# Recognizing the helical face of an acyl carrier protein

This site on an acyl carrier protein from Actinomycetes mixes nonpolar side chains with many glutamates and a few arginines. Covering nonpolar surface is generally favorable, but stripping water from a nearby charge is costly unless a polar partner takes its place. An antibody Fv must manage both on the same helices.

Target sequence: MNSSQAVPTATTPEAAFEEAVFEEVGGMLHAVLGEYGGVVDAGITMDTRFHDDLDLESIDLVTLGGHLQARYGELVNFAEYLAGLGLEEIIDLTVGQLVEHITGCLRAAEER

Starting Fv: VH: QITLKESGPTLVKPTQTLTLTCTFSGFSPNLLLIVDSWIRQPPGKALEWLASIYLEVKVYYNPSLKSRLTVTKDTSKNQVVLTMTNMDPVDTATYYCARLKKFAIKYWGQGTLVTVSS VL: DIQMTQSPSSLSTSVGDRVTITCRASQDIDDDLAWYQQKPGKAPKLLIYDGDSLQSGVASRFSGSGSGTDFTFTISSLQPEDVATYFCQQNYDASPTFGQGTKLEIK

Structure prediction before any mutation:
Amino acid sequence: MNSSQAVPTATTPEAAFEEAVFEEVGGMLHAVLGEYGGVVDAGITMDTRFHDDLDLESIDLVTLGGHLQARYGELVNFAEYLAGLGLEEIIDLTVGQLVEHITGCLRAAEER
Amino acid sequence: QITLKESGPTLVKPTQTLTLTCTFSGFSPNLLLIVDSWIRQPPGKALEWLASIYLEVKVYYNPSLKSRLTVTKDTSKNQVVLTMTNMDPVDTATYYCARLKKFAIKYWGQGTLVTVSS
Amino acid sequence: DIQMTQSPSSLSTSVGDRVTITCRASQDIDDDLAWYQQKPGKAPKLLIYDGDSLQSGVASRFSGSGSGTDFTFTISSLQPEDVATYFCQQNYDASPTFGQGTKLEIK
């Protein structure tokens, strides 16, 4: 049992925004994974791997890409993101890596 | 032209529930980096943050008021709604909606004075 | 929560004078501090963000400095239209808090 950790007293706006992105992606994963949406709510973390932990294959990632494009539009291009990764990086891809990528794209668009 | 407009009742009786709606207009429909807030200011007093909604789903509430507050967002109507239960005369204030840029509050509504009295 | 303390609470001075208002945070907030101007009956207006960055369209006589816990807001040469209450606000965490305000008047 971990020693009890005091809950951090402050969430930064940056962390709050990333958490919001994580929750939106979780909803899209719920849609991709079908009627076992409770699994998404119960088992998905930033460290969850699409392939090894969720059993998602390439076609499922394409479906997720469709949801991402519908929600975030041209600010996020998931196919281009995946094309920039090697095969081992795609196999090991985590929800957190995707969330960090999306968050970065949205913040870069704000600066333009 | 960018505008934020608060709408709802200006007089509420003690114990009633206040519902305020903020309507946003003039922002790009493709803008997705969105944090919207509710802030109030009692007459002659400091501003008090009530809640912020990040994107469409994640809401943070002022801990001292959390049990009384609900914020929801309807992106199709460009609206953010504040609900505050069990109103009391000490809740008399001007209520502002706001939209952040770079986490500072760049866009403010005009504010609406809500008076709580019998 | 992070408490913001402004000084002074009010200030009366002359057109052309340099005005300085300070804000102290109860903990280190990096440079995550904004300054607002509020005229009677109006919503606040953002002047300074990130401690020292001037918001677009704001006059260059307004400036901010500081980081960590101690922040300063300056009007280099007071103008008649600067009569207002000025507030600092931290946005270091997702539960922002405001200073109590400084009422600025021209004598």

Every structure here is predicted, and every outcome is computed from those predictions rather than measured. Antibody residues carry HC or LC for the heavy or light chain and are numbered sequentially along each; residues without a prefix belong to the target. Each variant is compared with the parent, the best design so far, and replaces it only where stated.

## CDR-H2 and the helix around A20

HC L55->F scores far below the parent. The leucine nestles among F17, A20, V21 and E24, whereas the phenylalanine variant cannot be placed reliably on the target. A rigid ring may be too large for this space.

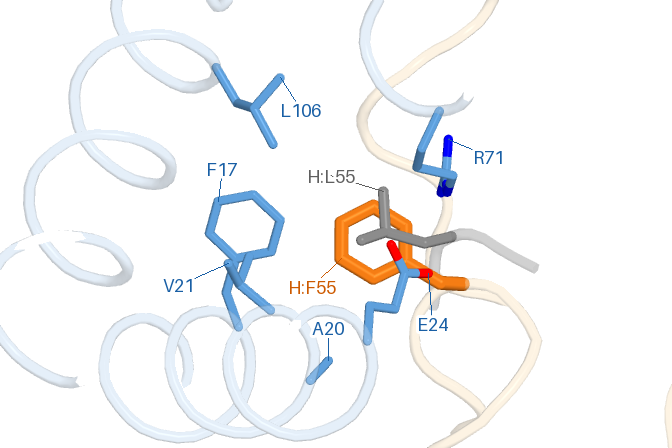
HC L55->F, with the old side chain gray, the new one orange, and target residues including F17, A20, V21 and E24 blue. Only one of the repeated predictions is pictured each time, with dashes for its possible hydrogen bonds; the text follows the consensus of the predictions, so the two can differ.

HC Y60->F leaves the modelled interaction essentially unchanged. Removing the hydroxyl costs a hydrogen bond to E19 and contact with T11, but the ring stays against A16. The hydrogen bond apparently adds little, perhaps because water can replace it.

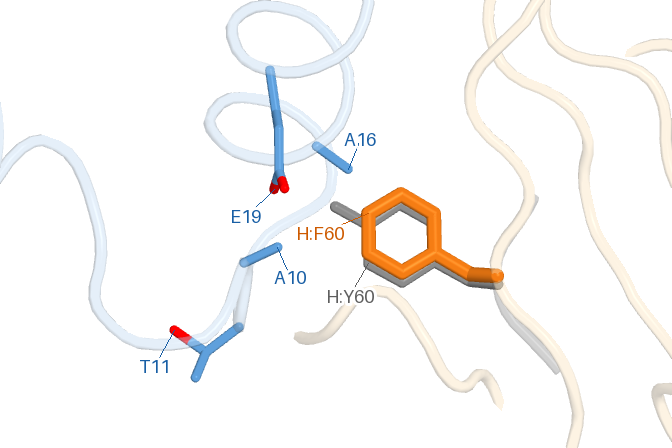
HC Y60->F beside target A10, T11, A16 and E19.

For HC K58->Y, the predicted effect is neutral. Salt bridges to E19 and E23 give way to packing along A16, E19 and A20, while HC E56 and HC Y60 lose their hydrogen bonds to the target. The ring's surface contact may offset these polar losses.

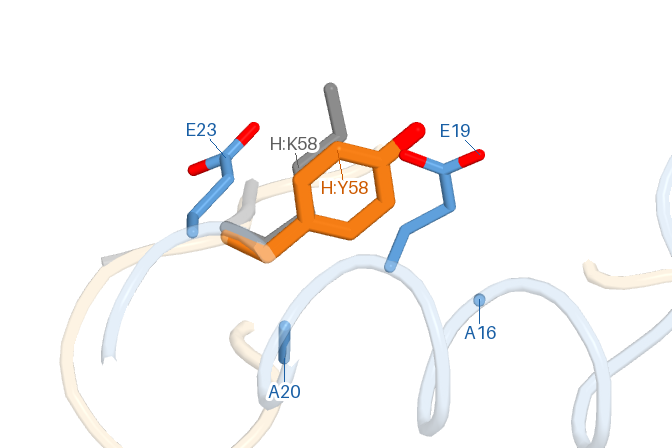
HC K58->Y with target A16, E19, A20 and E23.

With HC L55->Y, the modelled interaction gets much weaker. Leucine's fit against F17, A20, V21 and E24 gives way to a complex too uncertain to interpret. Both aromatic replacements fare badly, suggesting a limit on size or shape that a hydroxyl cannot relieve.

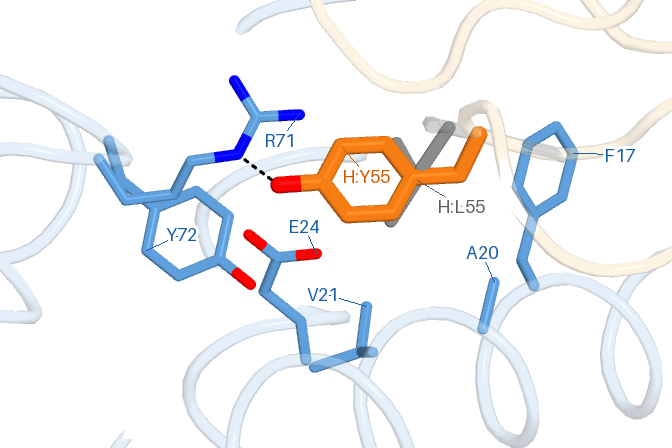
HC L55->Y among target F17, A20, V21, E24, R71 and Y72.

## CDR-H1 and the light-chain edge

HC L33->R scores far above the parent and is carried forward. Leucine only touches F17 and E110; arginine keeps those contacts, reaches L106 and R107, and forms salt bridges with E14 and E110. Pairing with the glutamates plausibly outweighs both the nearby positive charge of R107 and the loss of contact between HC L32 and L106.

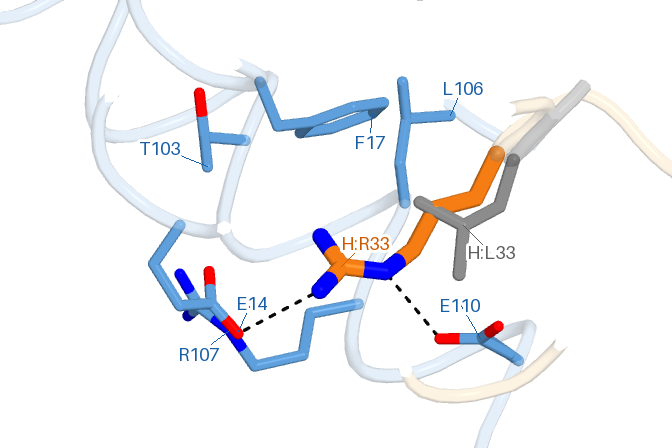
HC L33->R with target E14, F17, L106, R107 and E110.

LC S95->T scores level with the new parent. Neither side chain makes lasting contact with the target, so the added methyl group has little to act on.

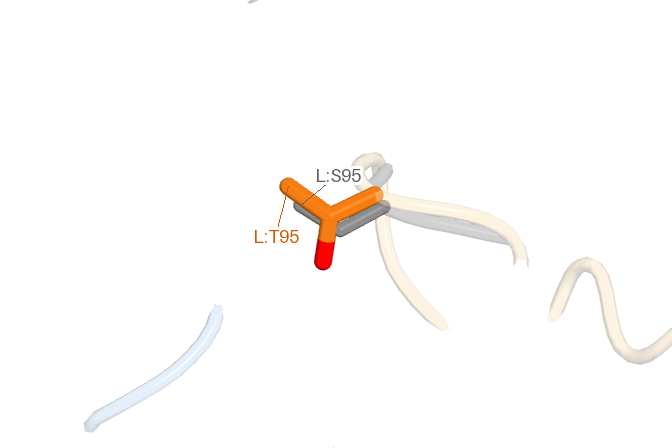
LC S95->T, with no target residue near enough to be drawn.

The predicted effect of HC I34->T is negligible. Isoleucine only grazes F17, and threonine finds no steady partner. Nearby changes may cancel out: HC R33 loses its E14 salt bridge and its contacts with F17 and L106, while HC V35 meets F17 and HC K101 meets E110.

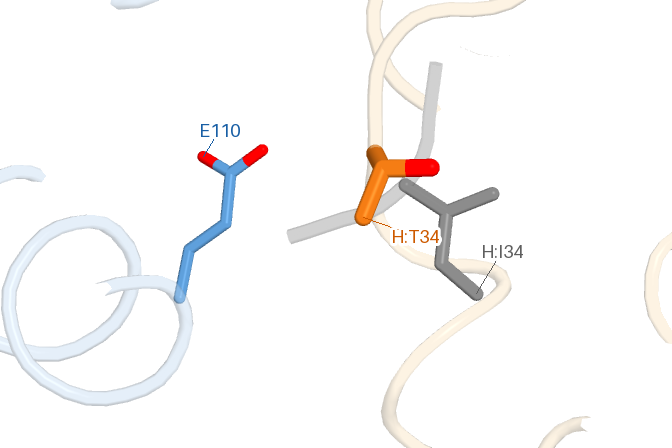
HC I34->T near target E110.

## Across the heavy- and light-chain loops

Together, HC Y54->L, HC F103->W and LC A94->K weaken the modelled interaction. The leucine keeps A16 and F17 but exchanges P13 for A20. The tryptophan adds F17 and a hydrogen bond to E14, and the lysine adds A16 while preserving the backbone hydrogen bond to T11. Against these gains, HC R33 withdraws from L106 and R107. The cost cannot be assigned to any one mutation.

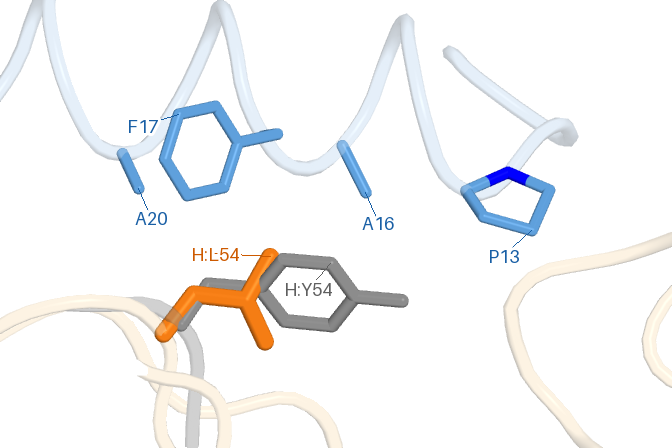
HC Y54->L against target P13, A16, F17 and A20.

The combination of HC N30->I, HC R33->I and HC K58->N has a negative predicted effect. HC position 30 still only brushes L75. HC I33 touches L75, L106 and E110 without arginine's salt bridges, and HC N58 trades lysine's for a hydrogen bond to the A16 backbone. HC E56 also loses its links to E24 and R71. Lost charge pairing is a plausible cause, though the mutations are not separated.

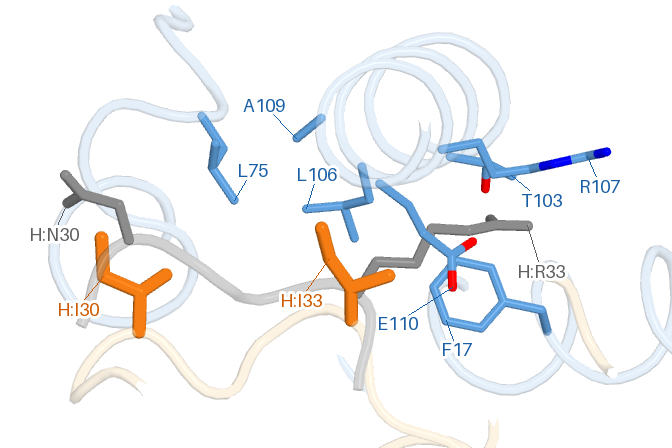
HC R33->I and HC N30->I with target F17, L75, L106, R107 and E110.

HC K58->V strengthens the modelled interaction, and this variant becomes the parent. Valine rests on E19 and A20 without lysine's salt bridges. Elsewhere, HC Y60 gains A10, HC K101 and HC K102 gain E110, and HC E56 releases its bonds to E24 and R71. As with tyrosine here, the salt bridges seem dispensable; a compact side chain may also let the loops settle differently.

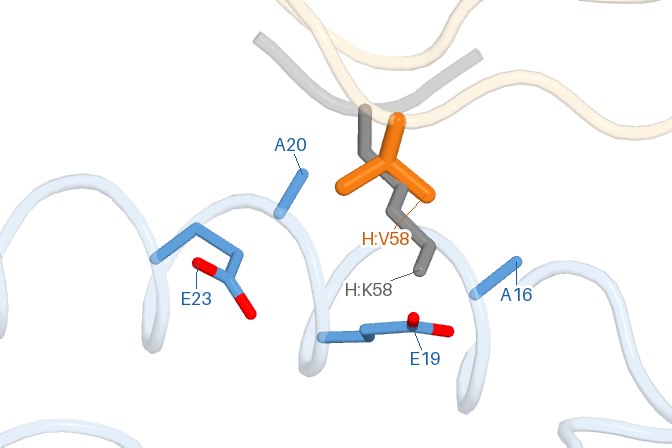
HC K58->V beside target A16, E19, A20 and E23.

On this parent, LC S95->T again makes no appreciable predicted difference. Serine and threonine both lack a steady partner on the target.

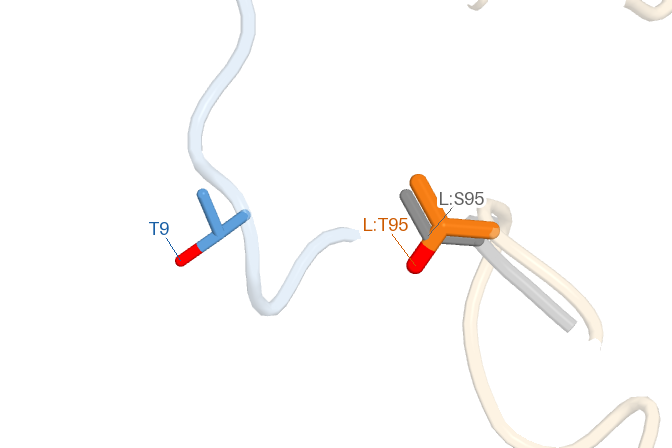
LC S95->T near target T9.

## The heavy-chain loops around R71 and E110

A variant combining HC R33->H, HC I34->T and LC Q55->E scores above the parent and replaces it. Histidine gives up the E14 and E110 salt bridges to lie against R71, Y72 and L106, hydrogen bonding to R71. HC T34 now hydrogen bonds to E110, while HC N30 reaches A109 and HC L31 reaches E110. LC position 55 has no steady contact before or after. Since HC I34->T was neutral beside arginine, the neighboring mutations may cooperate, but their shares are unresolved.

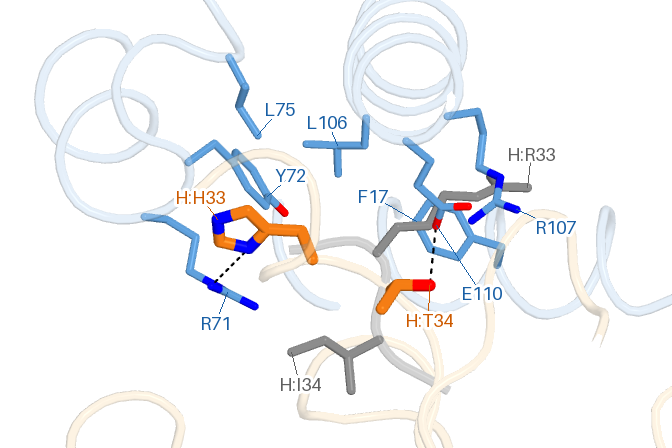
HC R33->H and HC I34->T with target R71, Y72, L106 and E110.

With HC V57->I, HC V58->L and HC K102->I, the predicted effect is negative. HC I57 exchanges A20 for E23, HC L58 keeps E19 and A20, and HC I102 retains the backbone hydrogen bond to E110. Farther away, HC H33 loses its hydrogen bond to R71, and HC N30 and HC L31 leave A109 and E110. The combination may shift how CDR-H1 sits.

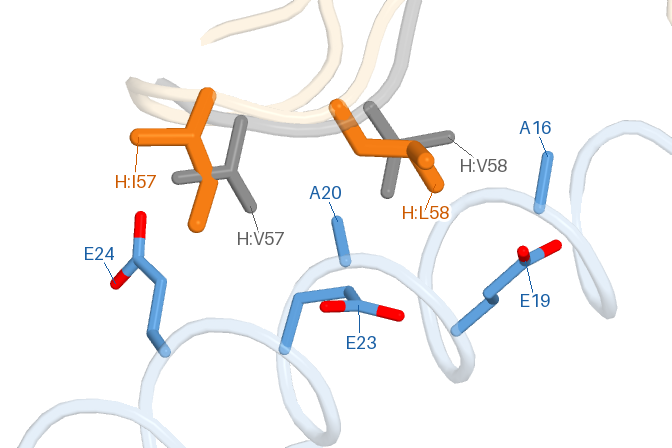
HC V58->L and HC V57->I along target A16, E19, A20, E23 and E24.

HC L31->D, HC A104->T and LC D30->G together score about the same as the parent. The new aspartate loses leucine's contact with E110, and HC N30 moves from A109 to L75. The other mutated positions have no steady contact in either form, consistent with a tolerant periphery.

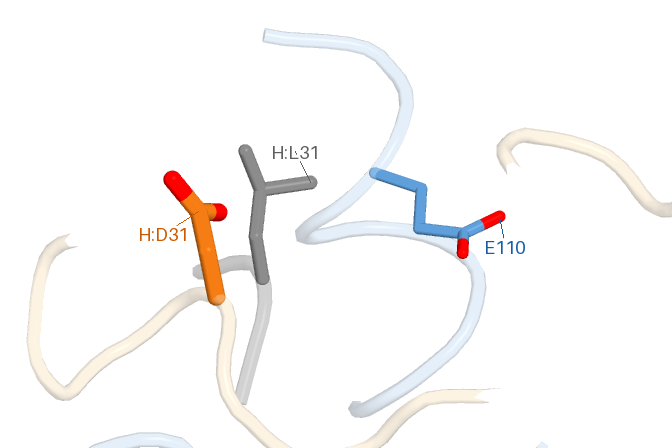
HC L31->D near target E110.

When HC H33->F, HC K101->P and HC F103->M are combined, the modelled interaction gets much weaker. HC F33 turns from R71 and Y72 toward F17, R107 and E110, and cannot supply histidine's hydrogen bond. Methionine keeps none of the contacts HC F103 makes with P13, E14, F17 and R107. Proline, like lysine, only skims E110 but may constrain the loop. Any of these could contribute.

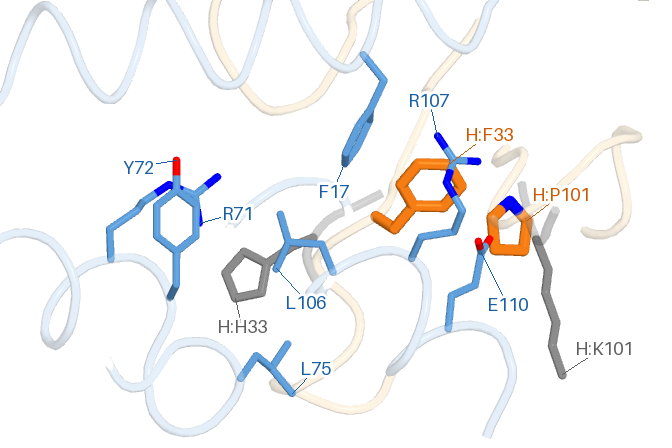
HC H33->F and HC K101->P with target F17, R71, Y72, L106 and E110.

HC Y54->I, HC E56->Y and HC L100->F jointly have a large negative predicted effect. Isoleucine exchanges P13 for A20, as leucine did there. HC Y56 keeps the backbone hydrogen bond to E24 and gains a hydrogen bond to R71, while HC H33 loses its own. HC position 100 loses a marginal contact with E110. Both replacements of HC Y54 occur in poorer variants, which hints that its ring matters without isolating it.

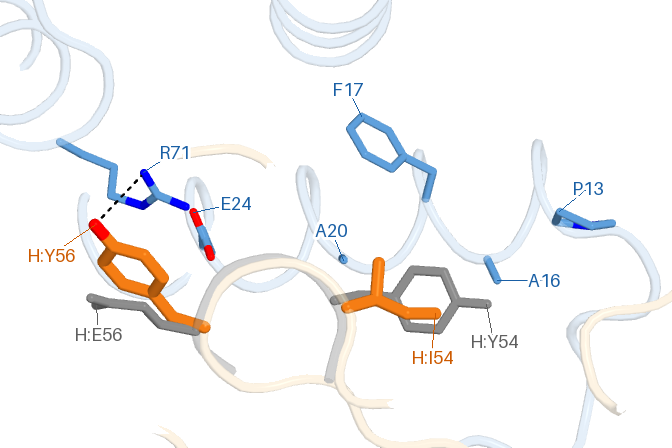
HC Y54->I and HC E56->Y with target P13, A16, F17, A20, E24 and R71.

HC T34->Y scores below the parent. The hydrogen bond to E110 disappears, tyrosine finds no steady contact, and HC N30 and HC L31 lose A109 and E110. Its hydroxyl probably lies too far from the backbone to stand in for threonine's.

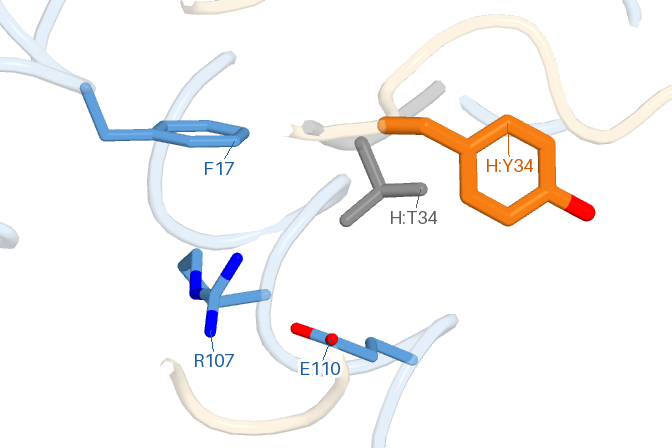
HC T34->Y near target F17, R107 and E110.

HC T34->E makes the modelled interaction much weaker. The same hydrogen bond and neighboring contacts vanish, and HC H33 also leaves Y72. Glutamate finds no partner, and repulsion from E110 would explain why it costs more than tyrosine.

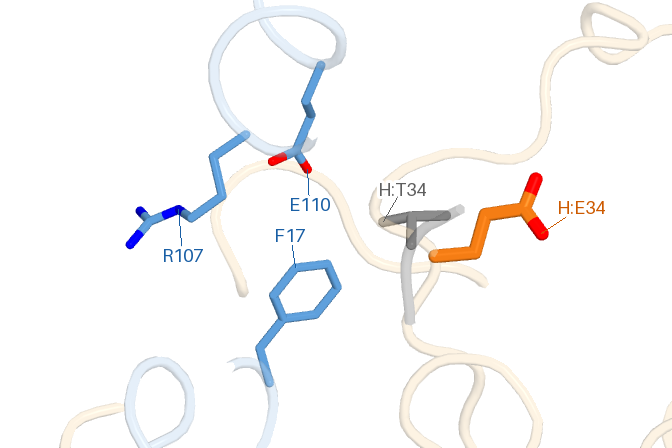
HC T34->E near target F17, R107 and E110.

## The interface as a whole

The best design is the variant that introduces HC R33->H, HC I34->T and LC Q55->E while retaining HC V58. It scores far above the starting Fv.

Its sequences: VH: QITLKESGPTLVKPTQTLTLTCTFSGFSPNLLHTVDSWIRQPPGKALEWLASIYLEVVVYYNPSLKSRLTVTKDTSKNQVVLTMTNMDPVDTATYYCARLKKFAIKYWGQGTLVTVSS VL: DIQMTQSPSSLSTSVGDRVTITCRASQDIDDDLAWYQQKPGKAPKLLIYDGDSLESGVASRFSGSGSGTDFTFTISSLQPEDVATYFCQQNYDASPTFGQGTKLEIK

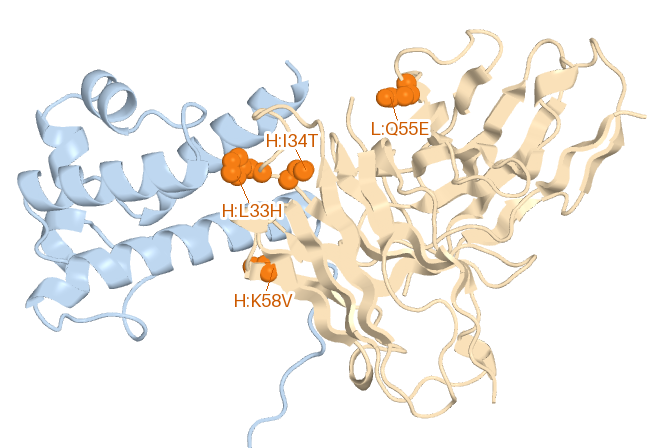
The whole final complex, with the target pale blue, the binder pale orange, and side chains that differ from the start as orange spheres.

The predictions favor a closely fitted nonpolar center with selected polar contacts beside it. Leucine at HC 55 suits the patch formed by F17, A20 and V21, and valine is preferred to lysine at HC 58 despite the nearby glutamates. Aromatic rings at HC 54 and HC 103 cover P13 and F17, although their support comes only from combined mutations. HC 60 accepts either tyrosine or phenylalanine.

In CDR-H1, the predictions favor a side chain at HC 33 that can both pack and make polar bonds: arginine reaching E14 and E110 or, in the best design, histidine facing R71 while a small hydrogen-bond donor, HC T34, engages E110. The clearest things to avoid are aromatic rings at HC 55 and a bulky ring or, above all, negative charge at HC 34.